Side-chain replacements in a nanobody against a ParE-like toxin

The target, a ParE-like toxin from an Algoriphagus type II ParDE toxin-antitoxin system: MNFEIKEEARRDLLIAFSYYEDASADLGEKFFKAIEVAFAFITKSPESYQVKRGSYREFRIRKFPFLIVYSIDSDSIVVYSVFNTWKNPNKKP

The starting nanobody: EVQLVESGGGLVQTGDSLRLSCAASGSTFGIYIMAWFRQAPGKQRELVARVFSNGATQYADFAKVRFTISRDTAKQTVYLQMSSLRPEDTAVYYCAVHKDYDDYWGQGTQVTVSS

Backbone model:
């Protein structure tokens, strides 16, 4: 199964990393590690997590208030955004 | 599993100081982030400050000089010390906690700053 990260999601990750790294270099690294673990879970069991809004699915990230928003398109997992649940709780893709 | 109770809000005058407290109870082991948010009438909720389990802090630009967040790990309590309060600081202040995969929110405490 292919795995694609859309440009918006890549920007989300960079912004979040920079934000945590400004607080402490340790936090930036911990954030990326949490993302790696989340992507591994999604890749292993992509249909186990579901969102009721259309075909989009959400995966909650451990330790950090973020969601990974993704879908399954044929044989591809497509990550659309990495949403900060504390920045704007009413805005989800 | 986690319950948050804010206190310390009220009506104060411009220039006053106020200390908000938020006590976390229930399944509090493993709280990674504690934070204060605020929401003024007609506005979106915005971050004021947060503190991480390693002691690092981050502040919104408007809060950097006048507000201080601190954490008492033994009591699982987070504080917001607010100084030199202005009418534009009038809002409901919310405590928030991120534990594992979940966000927890308090009920909010009203802070009103009069001229």
């Amino acid at each position: 199964m292919n795995f694609e990260i859309k440009e918006e999601a890549r920007r989300d990750l960079l912004i979040a990393f920079s934000y945590y790294e400004d607080a402490s270099a340790d936090l930036g690294e911990k954030f990326f590690k949490a993302i790696e673990v989340a992507f591994a879970f999604i890749t292993k069991s992509p249909e186990s997590y579901q969102v009721k809004r259309g075909s989009y699915r959400e995966f909650r990230i451990r330790k950090f208030p973020f969601l990974i928003v993704y879908s399954i398109d044929s044989d591809s997992i497509v990550v659309y955004s990495v949403f900060n649940t504390w920045k704007n709780p009413n805005k989800k893709p | 599993e986690v319950q948050l109770v804010e206190s310390g809000g009220g009506l104060v005058q411009t220039g006053d100081s106020l200390r908000l407290s938020c006590a976390a109870s229930g399944s509090t082991f493993g709280i990674y982030i504690m934070a204060w948010f605020r929401q003024a009438p007609g506005k979106q909720r915005e971050l004021v400050a947060r503190v991480f389990s390693n002691g690092a802090t981050q502040y919104a630009d408007f809060a950097k000089v006048r507000f201080t967040i601190s954490r008492d790990t033994a009591k699982q309590t987070v504080y917001l010390q607010m100084s030199s309060l202005r009418p534009e600081d009038t809002a409901v202040y919310y405590c928030a906690v991120h534990k594992d995969y979940d966000d927890y929110w308090g009920q909010g405490t009203q802070v009103t700053v009069s001229s």

The site combined a helical stretch of the target, from Tyr19 to Leu27, with the Arg60 to Pro65 segment and a loop carrying Trp86. The nanobody's CDR2 lay against the first, CDR3 ran along the second, and residues from CDR1, CDR3 and the framework gathered around the tryptophan. Numbering is sequential along each chain, with no antibody scheme applied.

All structures and binding effects here were computed, and none was measured. Each step was made on, and compared with, the best design so far, called the template.

Step 1. For N54S/Y101D, the predicted outcome was a large loss of affinity. In the template, Asn54 hydrogen-bonded to target Ser24, and Tyr101 lay against target Arg60, Ile61 and Arg62. The variant could not be placed reliably. Serine may have been too short, or aspartate may have covered the arginines poorly despite its complementary charge, but the two effects could not be separated.

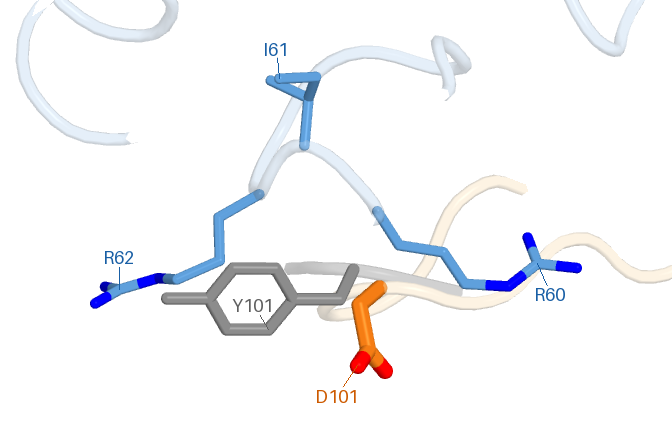
Y101D beside target Arg60, Ile61 and Arg62, with the old side chain in gray, the new one in orange and target residues in blue. Dashes in these pictures mark polar contacts in a single prediction; the discussion ignores those that don't recur across predictions.

Step 2. Q58D weakened predicted binding. Gln58 had rested on target Tyr19 and Ala23 while hydrogen-bonding to the Tyr19 backbone, and no dependable complex emerged without it. Aspartate is shorter and cannot donate a hydrogen bond, so it probably suited this uncharged patch of helix poorly.

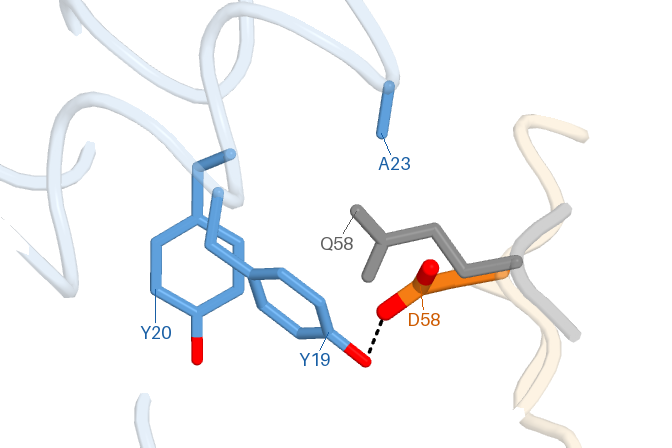
Q58D with target Tyr19, Tyr20 and Ala23.

Step 3. The Y32G variant was predicted to bind less tightly than the template. Tyr32 in CDR1 had touched target Leu27, Lys63 and Phe64, whereas the glycine version had no well-defined binding mode. Glycine offered those residues no side chain at all and may also have loosened the loop.

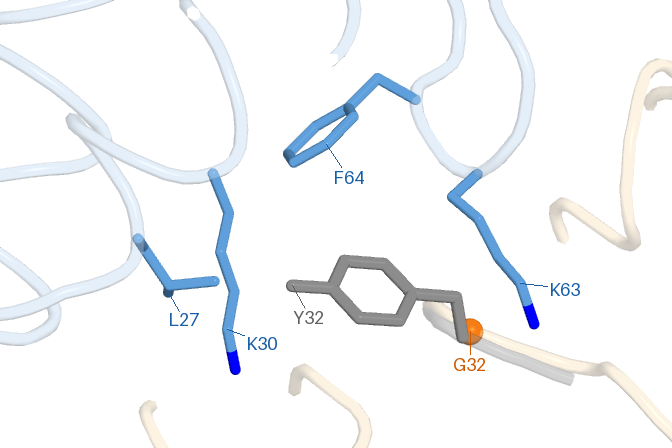
Y32G with target Leu27, Lys30, Lys63 and Phe64.

Step 4. The computed affinity of V97T trailed that of the template. Val97 had only grazed target Trp86, so direct contacts did little to explain the loss or the variant's uncertain placement. A hydroxyl in place of a methyl may have disturbed the base of CDR3.

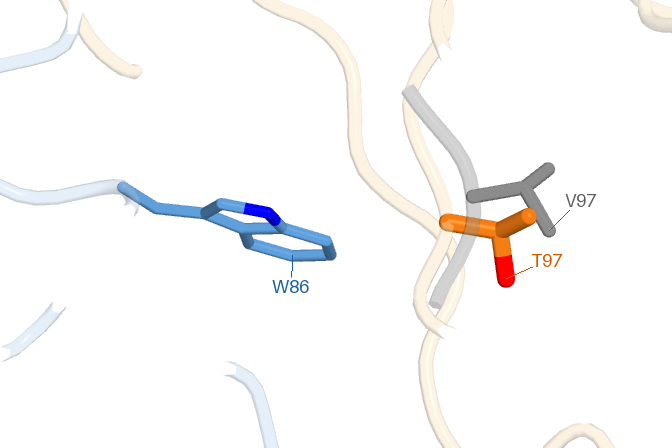
V97T near target Trp86.

Step 5. F52I/N54M made predicted binding much weaker. Phe52 had sat against target Tyr20 and Leu27, close to the hydrogen bond from Asn54 to target Ser24. The pair removed both a flat ring and a polar amide from CDR2, and the modelled complex became unreliable. Either replacement could have been responsible.

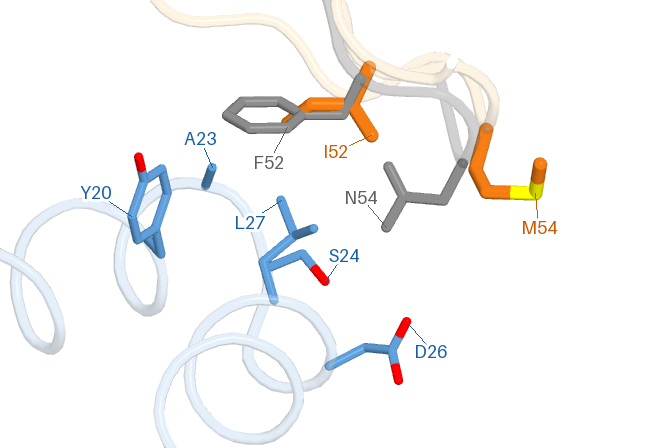
F52I/N54M laid onto the earlier design's pose, with target Tyr20, Ala23, Ser24, Asp26 and Leu27.

Step 6. With Y101T, the prediction was essentially no change in affinity, and the template was kept. Threonine still lay against target Arg60 and Arg62, though it lost the tyrosine's contact with Ile61. Apparently neither that contact nor an aromatic ring was essential here.

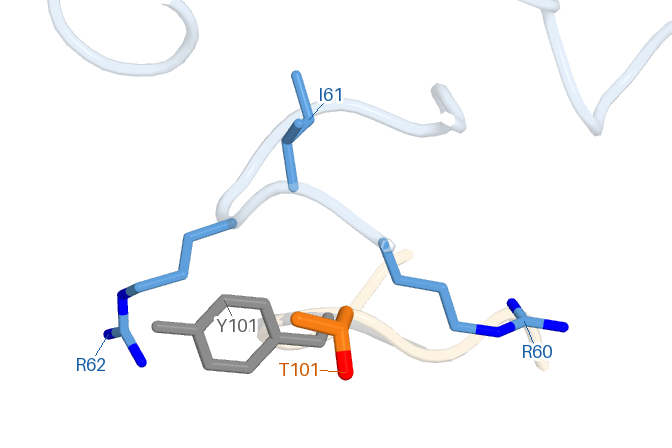
Y101T with target Arg60, Ile61 and Arg62.

Step 7. R50K/F52R greatly weakened computed binding. Arg50 had leaned on target Tyr19, and Phe52 on target Tyr20 and Leu27. No convincing arrangement was found for the variant. A second positive charge facing this largely nonpolar surface was a plausible cause, although the lysine may have contributed too.

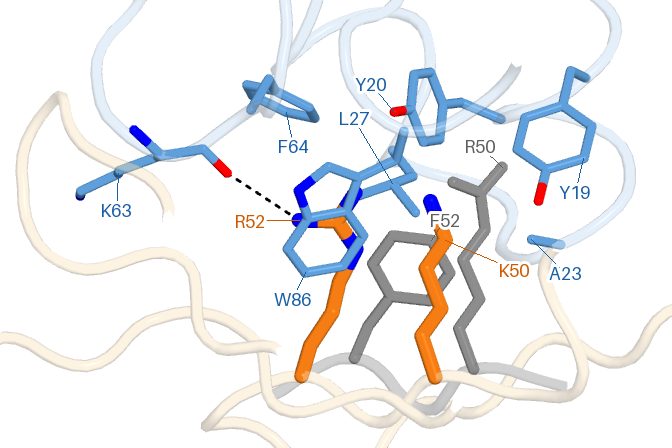
R50K/F52R with target Tyr19, Tyr20, Ala23, Leu27, Lys63, Phe64 and Trp86.

Step 8. The F29D variant was expected to bind less tightly than the template. Phe29 had no consistent contact with the target, so the interface did not explain why the variant's position became uncertain. This phenylalanine often anchors CDR1 in the nanobody's core, where a charge would be disruptive.

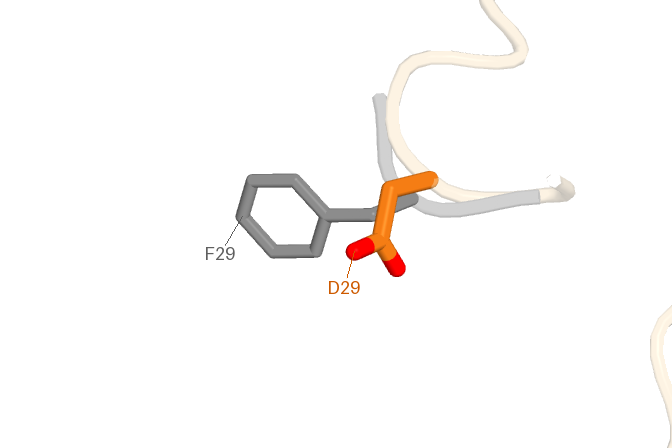
F29D, with no target residue close enough to be drawn.

Step 9. The predicted affinity of F52L fell far short of the template's. This time the ring facing target Tyr20 and Leu27 was replaced alone, and that was enough to leave the complex ill-defined. Since leucine is also hydrophobic, the result suggested that shape mattered more than greasiness.

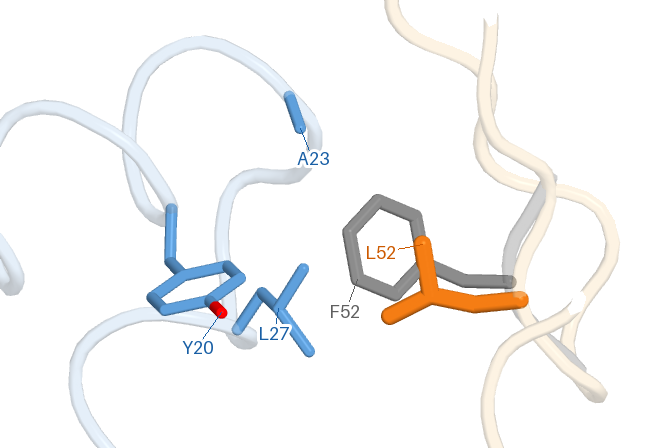
F52L with target Tyr20, Ala23 and Leu27.

Step 10. V97I/H98F made modelled binding much weaker. Val97 was marginal to the interface, but His98 had touched target Lys63, Phe64, Pro65 and Trp86 and hydrogen-bonded to the Phe64 backbone. The variant had no trustworthy placement. A phenyl ring cannot make histidine's hydrogen bonds, which was a likely problem, though the extra bulk of isoleucine could not be ruled out.

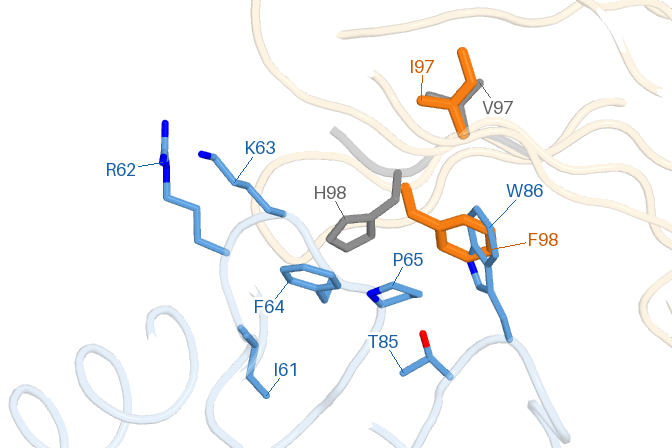
V97I/H98F laid onto the earlier design's pose, with target Ile61, Arg62, Lys63, Phe64, Pro65, Thr85 and Trp86.

Step 11. For R50L/Q58V, the predicted result was a loss of affinity. Both original residues had met target Tyr19, with Gln58 also bonding to its backbone and touching target Ala23. The variant found no clear position. Two nonpolar side chains may have left polar groups around Tyr19 without partners, but neither replacement was tested alone.

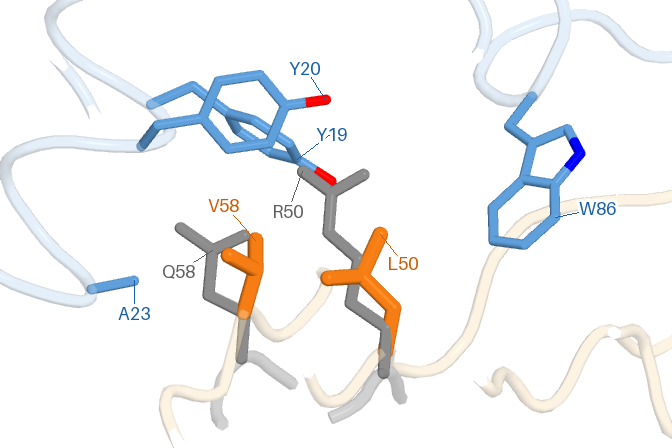
R50L/Q58V with target Tyr19, Tyr20, Ala23 and Trp86.

Step 12. F52M sharply weakened predicted binding. As with leucine, no reliable complex formed to replace the one in which Phe52 met target Tyr20 and Leu27. Methionine's flexible chain apparently could not stand in for a rigid, flat ring either.

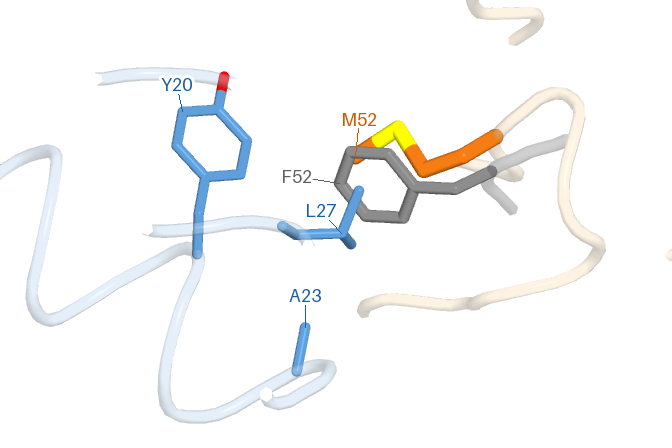
F52M with target Tyr20, Ala23 and Leu27.

Step 13. The Y32D variant was predicted to bind more tightly than the template, and it became the new template. Aspartate gave up the tyrosine's contacts with target Leu27 and Phe64, but stayed against target Lys63 and formed a salt bridge with it. Taken with the glycine result, this suggested that the ring was dispensable provided its substitute engaged the lysine.

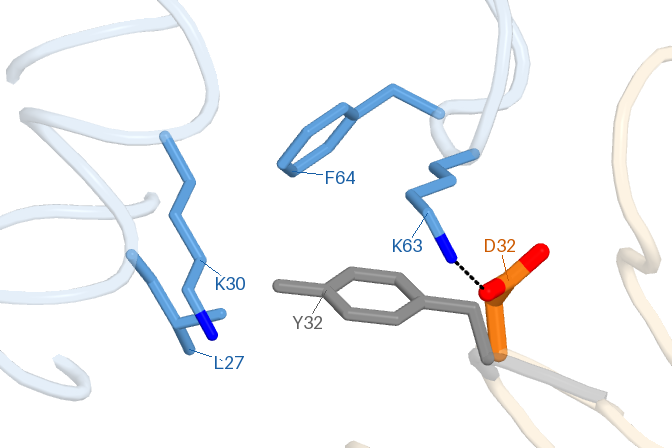
Y32D with target Leu27, Lys30, Lys63 and Phe64.

Step 14. The computed affinity of F52H/Y101L far exceeded that of the template, and both replacements were carried forward. His52 kept the contacts with target Tyr20 and Leu27, consistent with a preference for a flat ring. Leu101 let go of target Ile61 but still lay against Arg60 and Arg62 and retained a backbone hydrogen bond to Arg60.

Elsewhere, the nanobody's Arg50 gained hydrogen bonds to target Tyr19 and Tyr20, and its Asp102 gained a salt bridge with target Arg60, while its Asp103 lost a hydrogen bond to target Thr85. The benefit may have come from this wider resettling, and neither replacement could be credited separately.

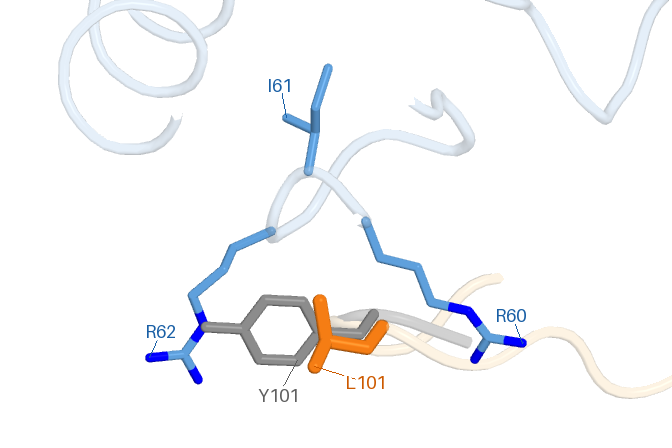
Y101L with target Arg60, Ile61 and Arg62.

Step 15. D100I made predicted binding much weaker. Asp100 had formed a salt bridge with target Arg62 and a backbone-to-backbone hydrogen bond with target Lys63. The isoleucine variant could not be positioned with confidence. A branched, nonpolar side chain probably sat badly by these charged residues, and may have distorted the backbone pairing.

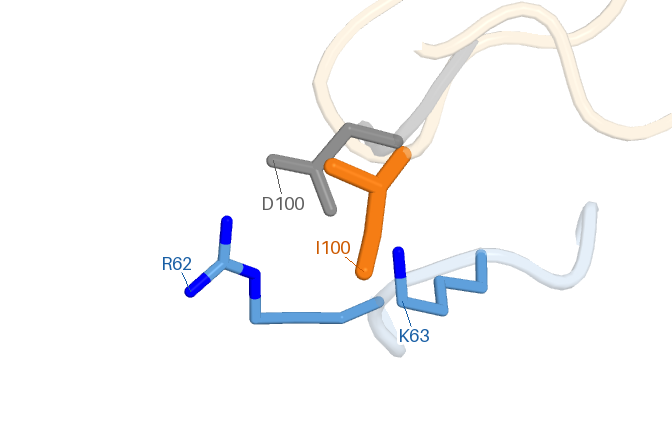
D100I laid onto the earlier design's pose, with target Arg62 and Lys63.

Step 16. With R50Q, the predicted outcome was a large gain of affinity, and the variant became the template. Arg50 had rested on target Tyr19 and hydrogen-bonded to both it and Tyr20. Glutamine kept only the bond to Tyr19, while the nanobody's Ala56 regained contact with target Ala23. A smaller, neutral, still polar side chain may have let CDR2 sit closer to the helix.

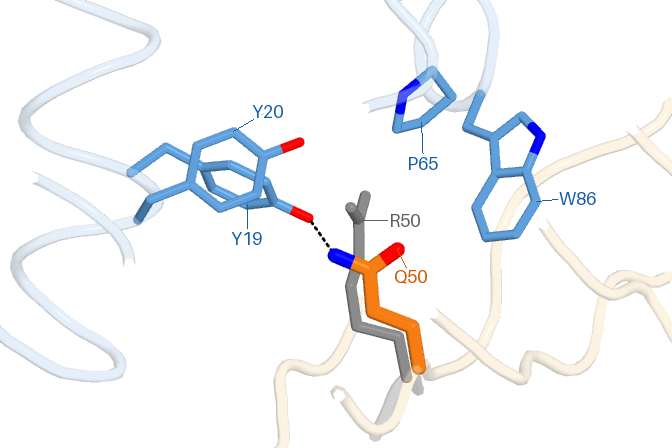
R50Q with target Tyr19, Tyr20, Pro65 and Trp86.

Step 17. D100E left predicted binding about unchanged and was not kept. Glutamate preserved the salt bridge with target Arg62 and the backbone bond with target Lys63. It added a salt bridge to Lys63 but no longer lay snugly against Arg62, so the extra charge pairing brought no evident net benefit.

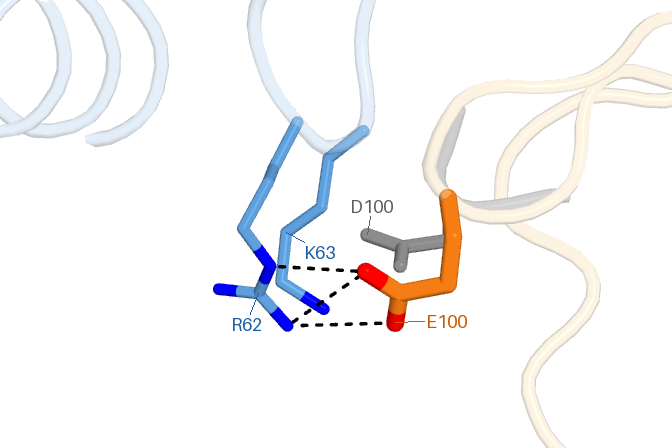
D100E with target Arg62 and Lys63.

Step 18. The D100N variant was computed to bind about as tightly as the template, which stayed in place. Asparagine lost both the salt bridge and the packing with target Arg62, retaining just the backbone bond to target Lys63. Alongside the glutamate and isoleucine results, this implied that a polar side chain compatible with that bond mattered more than negative charge.

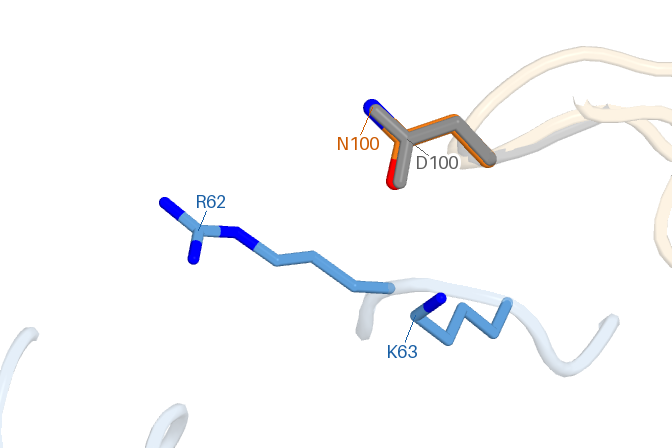
D100N with target Arg62 and Lys63.

Step 19. The predicted affinity of I33P fell far below that of the template. Ile33 had bridged target Pro65 and Trp86, whereas proline reached only Trp86. The nanobody's Asp32 no longer lay against target Lys63, its Ala96 left target Trp86, and its Asp100 lost the backbone bond to Lys63. New contacts, from Phe37 to target Pro89 and from Gln50 to target Tyr19 and Trp86, did not compensate. Proline's constrained backbone probably shifted the nanobody on the site.

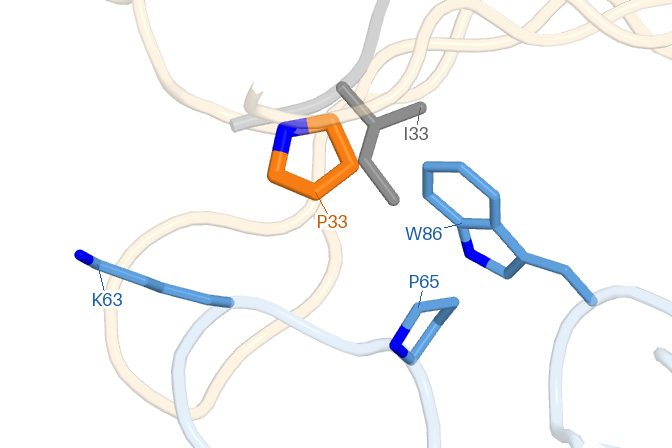
I33P with target Lys63, Pro65 and Trp86.

The best design overall was the one from step 16, carrying Y32D/R50Q/F52H/Y101L. It had a confidently modelled interface and was predicted to bind far better than the starting nanobody.

Its sequence: EVQLVESGGGLVQTGDSLRLSCAASGSTFGIDIMAWFRQAPGKQRELVAQVHSNGATQYADFAKVRFTISRDTAKQTVYLQMSSLRPEDTAVYYCAVHKDLDDYWGQGTQVTVSS

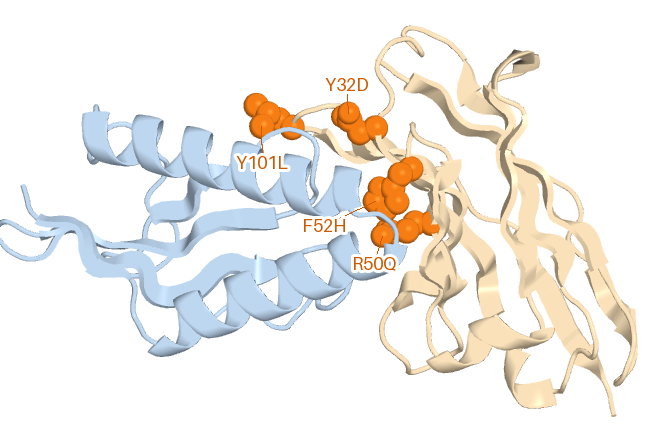
The whole final complex, with the target in pale blue, the nanobody in pale orange and the side chains that differ from the start as orange spheres.

Against the target's helical stretch, the predictions favored a flat ring at nanobody position 52, histidine or phenylalanine, facing Tyr20 and Leu27. They also favored neutral amides around it: Gln50 and Gln58 for target Tyr19 and, on less direct evidence, Asn54 for target Ser24.

Around target Pro65 and Trp86, they favored keeping Ile33 and the hydrogen-bonding His98, supported by Val97. The nanobody's Ala35, Phe37, Ala96 and Asp103 also lined Trp86 but were never varied.

Along the target's basic Arg60 to Lys63 segment, they favored Asp32 beside Lys63, although its salt bridge did not persist in the final model. Position 100 did best with a polar residue, charged or not, that preserved the backbone pairing. Position 101 accepted tyrosine, threonine or leucine, with Asp102 supplying a partner for target Arg60.

The predictions argued against non-aromatic side chains at 52, glycine at 32, proline at 33, isoleucine at 100, threonine at 97, and aspartate at 58 or at the supporting position 29.